# Tuning an antibody Fv against the helical surface of ZapA

The target is cell division protein ZapA from Balneolaceae: MKSVKVTILGKQYPLKVEDSEEETIKRIARYVDDKFRQYKQELNKQPDTTVMSLAALAIAEELFEERKQNRELNQQEEKVMKEVNESLDDFVDEITS

The starting binder is an antibody Fv: VH: QVQLQESGPGLVKPSETLSLTCTVSGFSPSLANVHWVRQAPGKGLEWLGVIIVLGATRYNTPFTSRLTISVDTSKNQFSLKLSSVTAADTAVYYCARELFGYFAHWGQGTLVTVSS VL: EIVLTQSPDFQSVTPKEKVTITCRASQSVSDYLHWYQQKPDQSPKLLIKHASTLASGIPSRFSGSGSGTDFTLTINSLEAEDAATYYCQQGKTLPVTFGQGTKLEIK

A model of the two together, with the target as the first chain:
């Protein structure tokens, strides 16, 4: 376990993480900070709390799209494995009859 | 299924306004980041601008005085208007949906020719 | 503005060979570097996102590497259908910018 400091909108947050997770948590924080800073620039008349809420919604929408793509890939893999198992069952039936 | 489709007139006269529509489905037009990108014949890709939540826009510097990007969320439509066009604005125009900084989905593009 | 410079501009390649295309950014883009394939009269198609992640439905012969300023797209065993123009794109900073393109032809 180690303490890793990340910066979001100029503010530092110490996070206690496993040593193997240090690079990952830094990448996550950089992504969040980059999104917040982009939205703050584009929505410069809005309060910071509103900017952060809208950026969080945008990040969540991106997450749900990735989850959707993952489900479609899993369904394709399941179909292929079903076809393989059916072919194997047919082969076994042939050699045991 | 995410889909984007550009539409508009293929021919525009010099000094007039180029007006395009991007009709979308399969994602929320209210939250999505939609970009416009163009490509002159035989040339590379040129970013024009983006529209994000609440209709906030950012335009590439050469276009800030001529470009308007907007959205009508009730019609699932994004719009591009480019005023005072010249032959240099002849290009294929794309709308594209961004995810995480990359363009995950593109329309098929629509060719706009600026000619007398 | 972040300038992306691709190399080479053009390459004529024999099928089944390994092809390497580079993209250099004028300042760091972290891993916000993405690769696209474009065939004539078609829209760009996403190949690699975030430097090294293969996009959905893209053959495993395509791979990407790099971070910061130096990035590489690799096609390990070129197929005839890979003849196209390839673009890198950075998504870290507005304005979004693209490399000038690399055209691959089959010998």

The site is mostly helical. Target Tyr31, Tyr39, Leu43, Leu54, Leu57, Ala58 and Ile59 offer nonpolar surface, Arg27, Arg30 and Lys35 supply positive charge, and Asp34, Glu42, Glu61, Glu62, Glu65 and Glu66 supply negative charge.

Residues are numbered sequentially along each chain. Each variant is built from, and compared with, the best design so far, called the reference. All structures and effects on binding described here are computed predictions, not laboratory measurements.

## 1. Heavy-chain I52N/H105Q and light-chain K92H

In the starting design, heavy-chain Ile52 rests against target Tyr39 and Glu42, heavy-chain His105 grazes Glu65 and Gln69, and light-chain Lys92 forms a salt bridge with Asp34.

The variant is inferior by the score and cannot be placed reliably on the target. Losing either nonpolar packing or the salt bridge could be responsible.

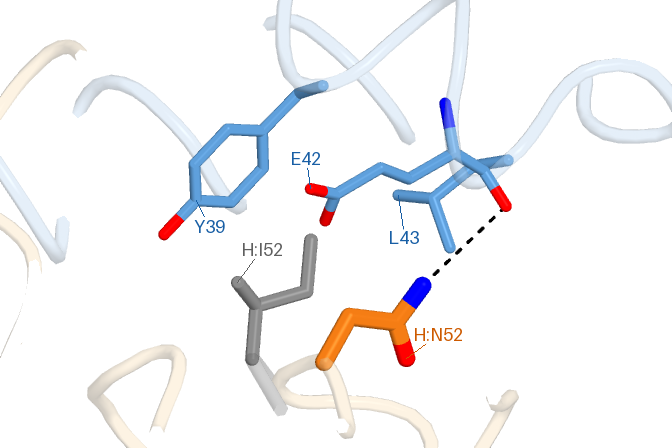
Heavy-chain I52N beside target Tyr39, Glu42 and Leu43, with the old side chain gray, the new one orange and target residues blue. These views use one predicted model apiece and draw its polar contacts as dashes; the text goes by what most predictions agree on, which may be fewer bonds.

## 2. Heavy-chain F100I

Heavy-chain Phe100, in CDR-H3, lies against target Tyr31, Glu62 and Glu66, and its backbone hydrogen-bonds to Glu62.

Predicted affinity decreases, and no dependable pose emerges. In this version of the interface, a smaller, branched side chain apparently cannot replace the ring.

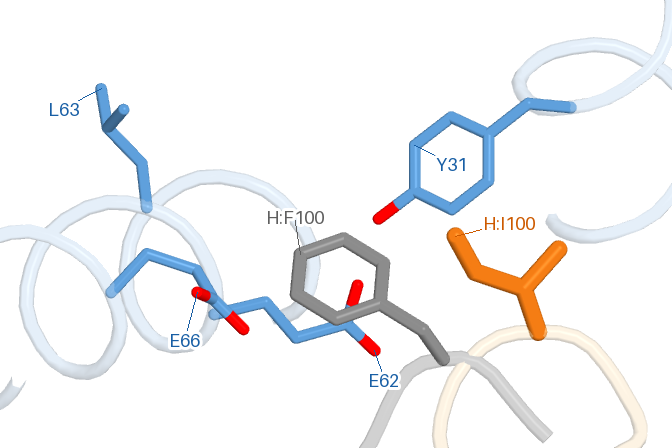
Heavy-chain F100I near target Tyr31, Glu62 and Glu66.

## 3. Heavy-chain L54T and light-chain S30N/K49R

Heavy-chain Leu54 nestles against target Leu43, Gln46 and Leu54. Light-chain Ser30 brushes target Arg30, while light-chain Lys49, a framework residue, pairs with Glu66.

This combination is inferior by the score, with an uncertain binding geometry. Threonine may be too short and polar for the leucine patch, although its effect is not isolated.

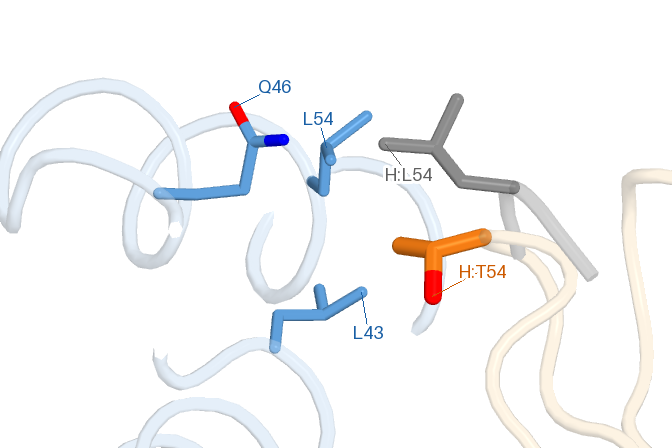
Heavy-chain L54T, overlaid on the reference pose, with target Leu43, Gln46 and Leu54.

## 4. Heavy-chain L54M/R58Y/L99K

Heavy-chain Leu54 covers the leucine patch, Arg58 makes a salt bridge with target Glu42, and Leu99 leans on target Glu62 and Glu65.

The mutations lower predicted affinity and leave the new contacts unresolved. Tyrosine cannot replace the charge of arginine, and any attraction between the new lysine and the glutamates seems insufficient to compensate.

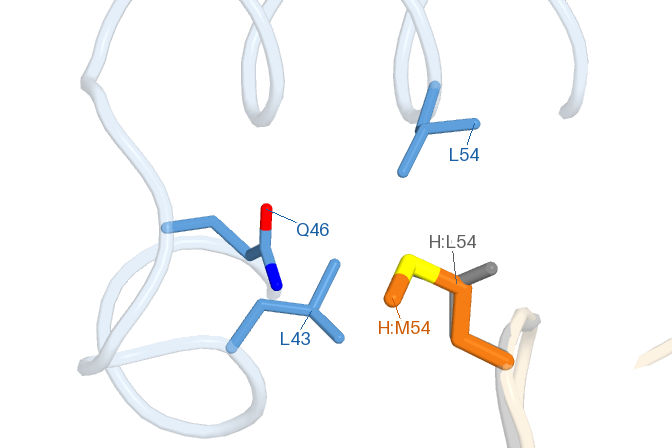
Heavy-chain L54M, overlaid on the reference pose, with target Leu43, Gln46 and Leu54.

## 5. Heavy-chain N33Y/F100G/H105K

Heavy-chain Asn33 hydrogen-bonds to target Tyr39. In CDR-H3, Phe100 meets target Tyr31, Glu62 and Glu66, while His105 sits at the rim of the interface.

By the score, the variant is inferior, and its placement is unreliable. Glycine removes a large packing surface and tyrosine may crowd position 33, so either could contribute.

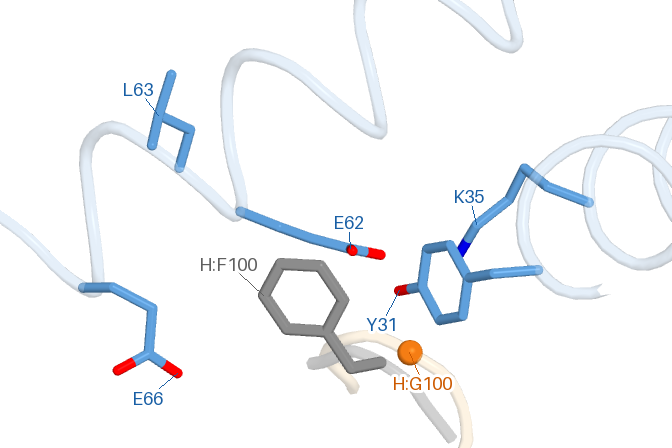
Heavy-chain F100G near target Tyr31, Lys35, Glu62 and Glu66.

## 6. Heavy-chain A56I/R58H/Y102K

Heavy-chain Ala56 touches target Glu42 and Leu43, Arg58 pairs with that same glutamate, and Tyr102 hydrogen-bonds to target Glu66.

Predicted affinity falls, with no trustworthy complex to inspect. Because histidine is shorter than arginine and mostly neutral, loss of the Glu42 salt bridge is one plausible cause.

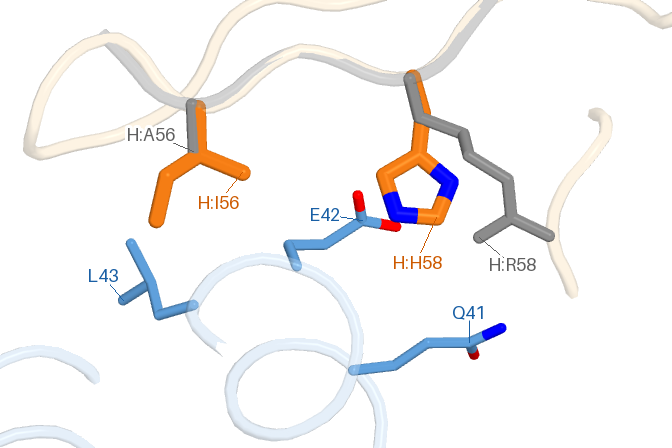
Heavy-chain A56I/R58H, overlaid on the reference pose, with target Gln41, Glu42 and Leu43.

## 7. Heavy-chain I52S/L99V and light-chain D31S

Heavy-chain Ile52 contacts target Tyr39 and Glu42, and heavy-chain Leu99 contacts Glu62 and Glu65. Light-chain Asp31 forms an ion pair with target Arg27.

The result is inferior by the score and has no well-defined pose. Shortening two nonpolar side chains while removing a charge probably weakens several parts of the interface at once.

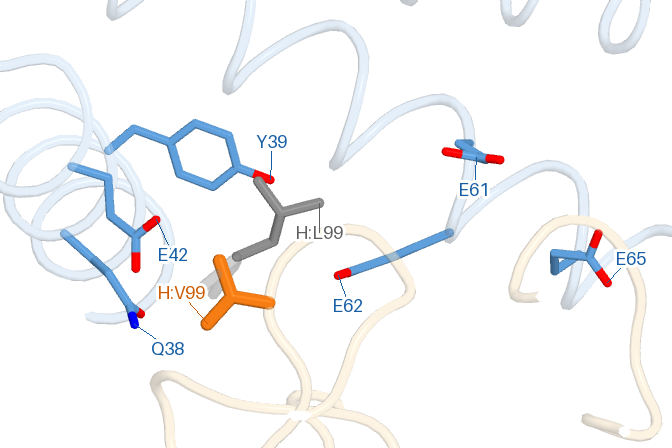
Heavy-chain L99V with target residues including Glu61, Glu62 and Glu65.

## 8. Heavy-chain T57H

Heavy-chain Thr57, in CDR-H2, makes only glancing contact with target Glu42.

Predicted affinity decreases, so the starting design remains the reference. The pose is uncertain, and so marginal a contact does not explain the loss.

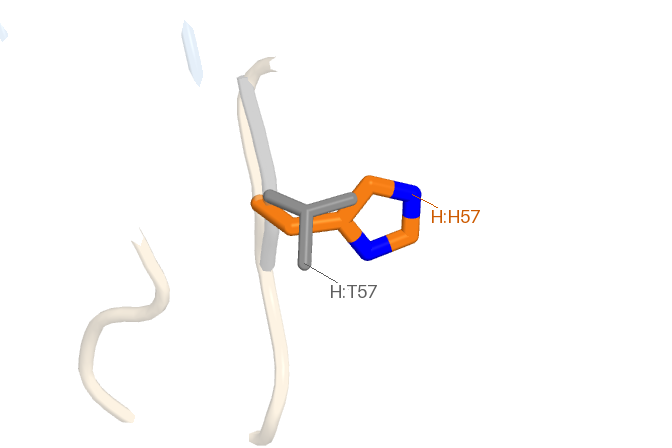
Heavy-chain T57H, with no target residue near enough to draw.

## 9. Heavy-chain N33D/V53P and light-chain S56Y

Heavy-chain Asn33 hydrogen-bonds to target Tyr39, and heavy-chain Val53 sits against target Tyr39 and Leu54. Light-chain Ser56, in CDR-L2, has no persistent partner.

The variant is superior by the score and becomes the reference. Heavy-chain Asp33 keeps the hydrogen bond, packs against Tyr39 and gains a salt bridge to target Lys35, while Pro53 retains the contacts of valine. Light-chain Tyr56 reaches target Gln69 and hydrogen-bonds to Glu66 and Asn70.

Elsewhere, heavy-chain Ile52 picks up target Leu43, and heavy-chain Glu98 no longer lies near the like-charged Glu62, although some packing against Glu65 is lost. Aspartate plausibly helps by adding a complementary charge without adding bulk, but this comparison cannot divide the credit.

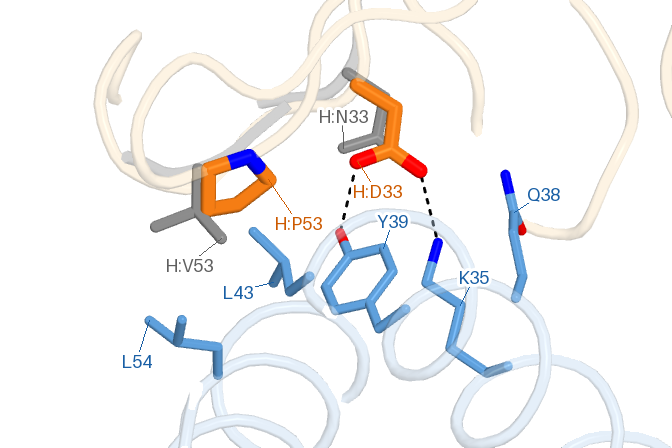
Heavy-chain N33D/V53P with target Lys35, Tyr39, Leu43 and Leu54.

## 10. Heavy-chain S28T/P53V and light-chain Y56S

The backbone of heavy-chain Ser28 hydrogen-bonds to target Glu61. The other mutations revert heavy-chain Pro53, against target Tyr39 and Leu54, and light-chain Tyr56, against Glu66, Gln69 and Asn70.

Predicted affinity drops, and the complex is poorly defined. The two reversions may remove useful features, though S28T clouds that reading.

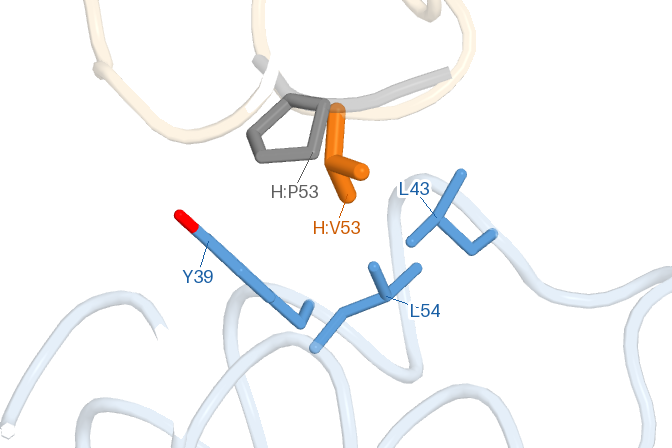
Heavy-chain P53V, overlaid on the reference pose, with target Tyr39, Leu43 and Leu54.

## 11. Heavy-chain P53V

Here heavy-chain Pro53, which touches target Tyr39 and Leu54, is reverted alone.

Valine is inferior by the score, so proline stays. Valine touches the same residues, but distant contacts shift: heavy-chain Glu98 again approaches target Glu62, light-chain Tyr56 loses its packing against Gln69, and the heavy chain gains packing against Glu61 and Glu65. Proline restricts the backbone, so it may help by shaping CDR-H2 and thereby the seating of the whole Fv.

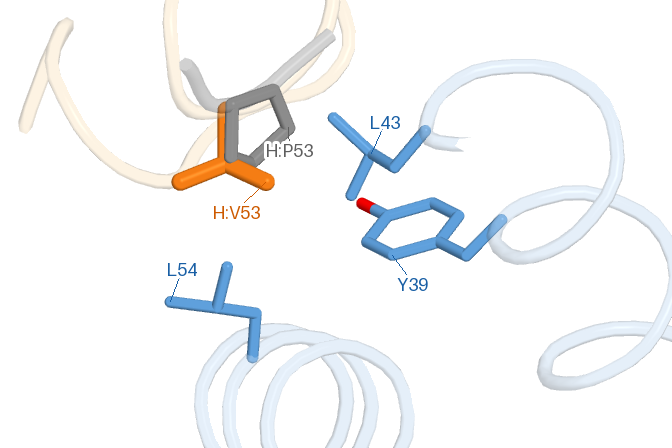
Heavy-chain P53V beside target Tyr39, Leu43 and Leu54.

## 12. Heavy-chain F100I

The mutation of variant 2 is now made in the current reference, where heavy-chain Phe100 packs only against target Glu62.

Predicted affinity increases greatly, and the variant becomes the reference. Ile100 fits among target Tyr31, Lys35, Ala58, Ile59 and Glu62. Its heavy-chain neighbors also gain contacts: Glu98 forms a salt bridge with target Lys35, Leu99 regains Glu65, and Tyr102 meets Glu62. Light-chain Tyr32 gives up its packing against target Tyr31.

The branched side chain seems to enter a recess that the ring fits poorly. Since the same mutation is unfavorable in the starting design, its benefit evidently depends on one or more mutations from variant 9.

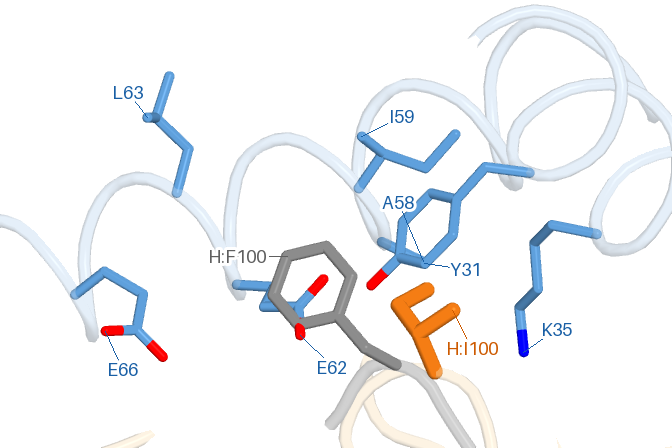
Heavy-chain F100I among target Tyr31, Lys35, Ala58, Ile59 and Glu62.

## 13. Heavy-chain S30I/L31I and light-chain S30D

In CDR-H1, heavy-chain Ser30 has no lasting contact and Leu31 touches target Leu57. Light-chain Ser30 skims target Arg30.

Superior by the score, this variant is carried forward as the reference. Light-chain Asp30 forms a salt bridge with Arg30, despite lying near the like charge of target Asp34. Heavy-chain Ile31 packs against target Glu61, while Ile30 remains without a steady partner. The new ion pair is a likely contributor, but the mutations are not tested separately.

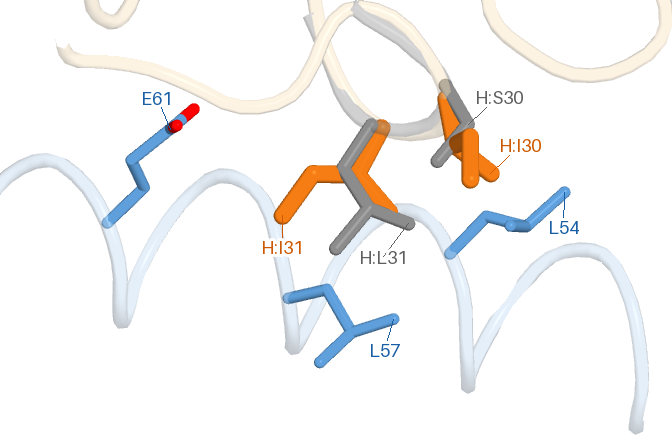
Heavy-chain S30I/L31I with target Leu54, Leu57 and Glu61.

## 14. Heavy-chain L54Q/L99K and light-chain Y32L

Heavy-chain Leu54 covers target Leu43, Gln46 and Leu54, and heavy-chain Leu99 lies along Glu62 and Glu65. Light-chain Tyr32 both packs against and hydrogen-bonds to target Asp34.

Predicted affinity decreases sharply, and no reliable pose is found. Both leucines become polar and the tyrosine hydroxyl disappears, which probably costs packing as well as a hydrogen bond.

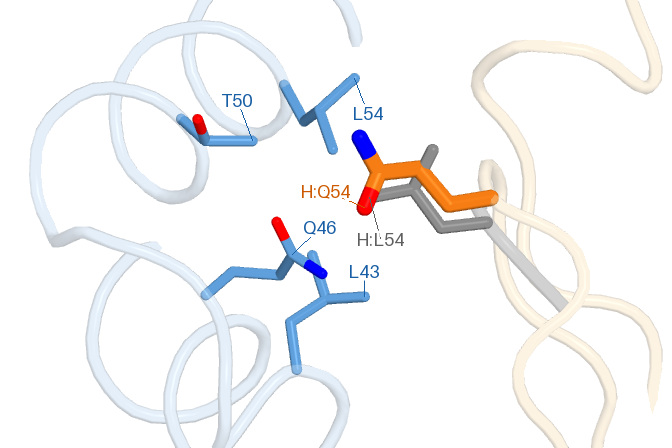
Heavy-chain L54Q near target Leu43, Gln46, Thr50 and Leu54.

## 15. Light-chain K49R

Light-chain Lys49 reaches from the framework to form a salt bridge with target Glu66.

Predicted affinity is essentially unchanged, and the reference keeps lysine. Arg49 bridges to both Glu62 and Glu66, while light-chain Lys92 comes near the positive charge of target Arg37. These effects may cancel, or an extra surface salt bridge may simply be worth little.

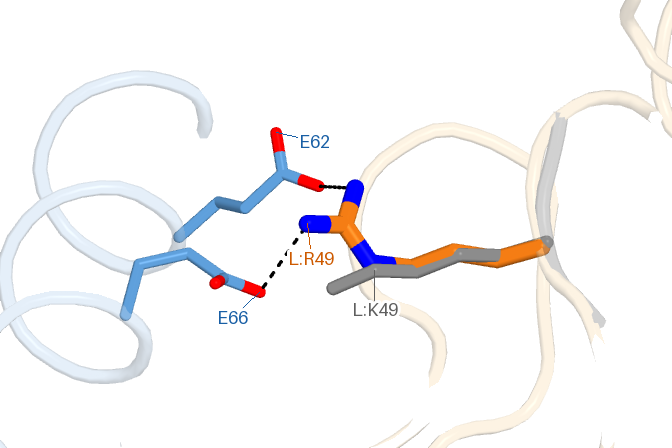
Light-chain K49R with target Glu62 and Glu66.

## 16. Heavy-chain P53Y

Heavy-chain Pro53 presents its compact ring to target Tyr39 and Leu54.

Tyrosine is far inferior by the score, and its contacts cannot be assigned with confidence. As with valine, the backbone restraint is lost, and the much larger side chain may also crowd the target helices.

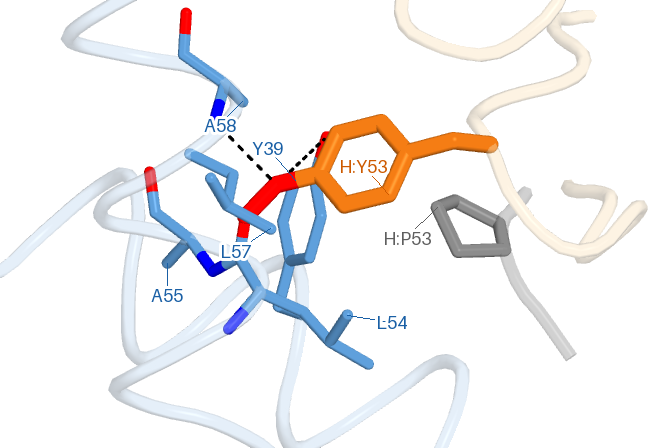
Heavy-chain P53Y near target Tyr39, Leu54, Leu57 and Ala58.

## 17. Heavy-chain T57N

Heavy-chain Thr57 only just reaches target Glu42.

The mutation brings a large decrease in predicted affinity. Asn57 has no stable target contact, a change too small to explain the result. Since histidine is also unfavorable here, the β-branched threonine may support the conformation of CDR-H2.

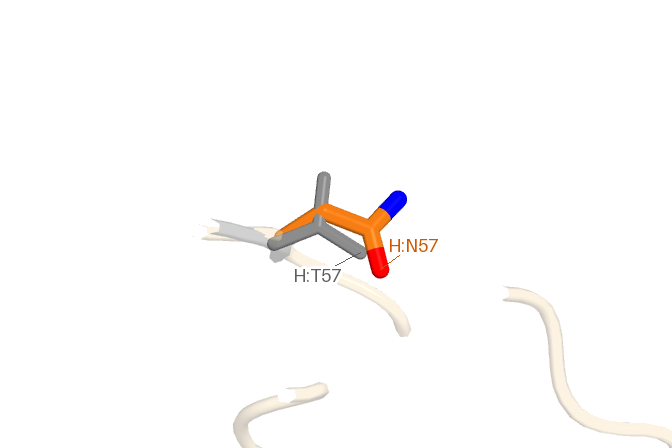
Heavy-chain T57N, with the reference binder overlaid on the new pose and no target residue near enough to draw.

## 18. Heavy-chain I100F and light-chain D30S/Y56S

Three residues return to their starting identities. Heavy-chain Ile100 occupies the recess by target Ala58 and Ile59, light-chain Asp30 pairs with target Arg30, and light-chain Tyr56 now only rests against Gln69.

The variant is markedly inferior by the score. Phe100 touches target Tyr31, Lys35 and Glu62 but misses Ala58 and Ile59. Light-chain Ser30 offers Arg30 a hydrogen bond instead of a salt bridge, and Ser56 still touches Gln69. Heavy-chain Tyr102 loses its packing against Glu62, and light-chain Lys92 its salt bridge to Asp34. Variant 12 suggests that vacating the recess accounts for much of the loss.

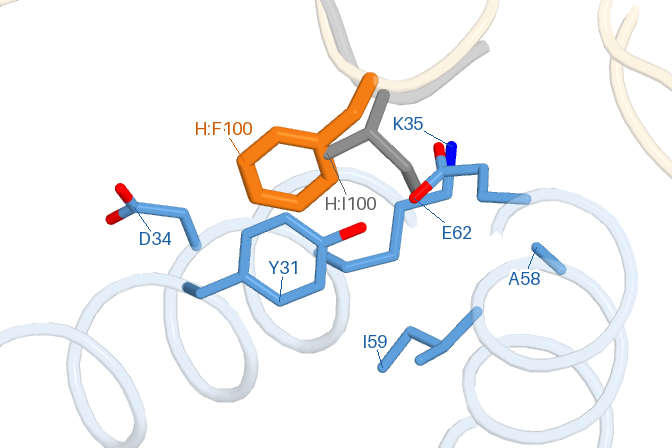
Heavy-chain I100F among target Tyr31, Lys35, Ala58, Ile59 and Glu62.

## The resulting design

The best design is variant 13, which is far superior to the start by the score and has a confidently predicted interface. It carries heavy-chain S30I/L31I/N33D/V53P/F100I and light-chain S30D/S56Y.

Its sequence is: VH: QVQLQESGPGLVKPSETLSLTCTVSGFSPIIADVHWVRQAPGKGLEWLGVIIPLGATRYNTPFTSRLTISVDTSKNQFSLKLSSVTAADTAVYYCARELIGYFAHWGQGTLVTVSS VL: EIVLTQSPDFQSVTPKEKVTITCRASQSVDDYLHWYQQKPDQSPKLLIKHASTLAYGIPSRFSGSGSGTDFTLTINSLEAEDAATYYCQQGKTLPVTFGQGTKLEIK

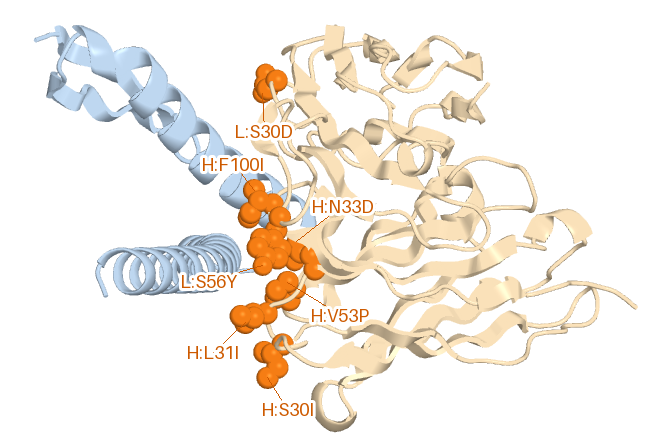
The final complex, with ZapA pale blue, the Fv pale orange and side chains that differ from the start shown as orange spheres.

## What ZapA wants from a binder

The predictions most clearly favor three heavy-chain residues, each supported by single mutations. Ile100 reaches target Ala58 and Ile59, though it helps only once the surrounding interface suits it. Pro53 sits compactly against target Tyr39 and Leu54, and Thr57 matters despite making almost no contact. Combined mutations suggest, less firmly, keeping nonpolar side chains at heavy-chain positions 52, 54 and 99.

Around this core, the favored design matches charges locally. Heavy-chain Asp33 and Glu98 face target Lys35, and light-chain Asp30 and Asp31 face Arg30 and Arg27. Heavy-chain Arg58 and Arg97 pair with target Glu42 and Glu61, and light-chain Lys49 and Lys92 with Glu66 and Asp34. Heavy-chain Tyr102 and light-chain Tyr32 add hydrogen bonds to target Glu62 and Asp34.

The predictions disfavor valine or tyrosine in place of heavy-chain Pro53, histidine or asparagine at heavy-chain position 57, and combinations that make the nonpolar contacts polar. They show no clear reward for an additional salt bridge from light-chain position 49. What they favor is close aliphatic packing and an apparently well-shaped CDR-H2, bordered by complementary charges.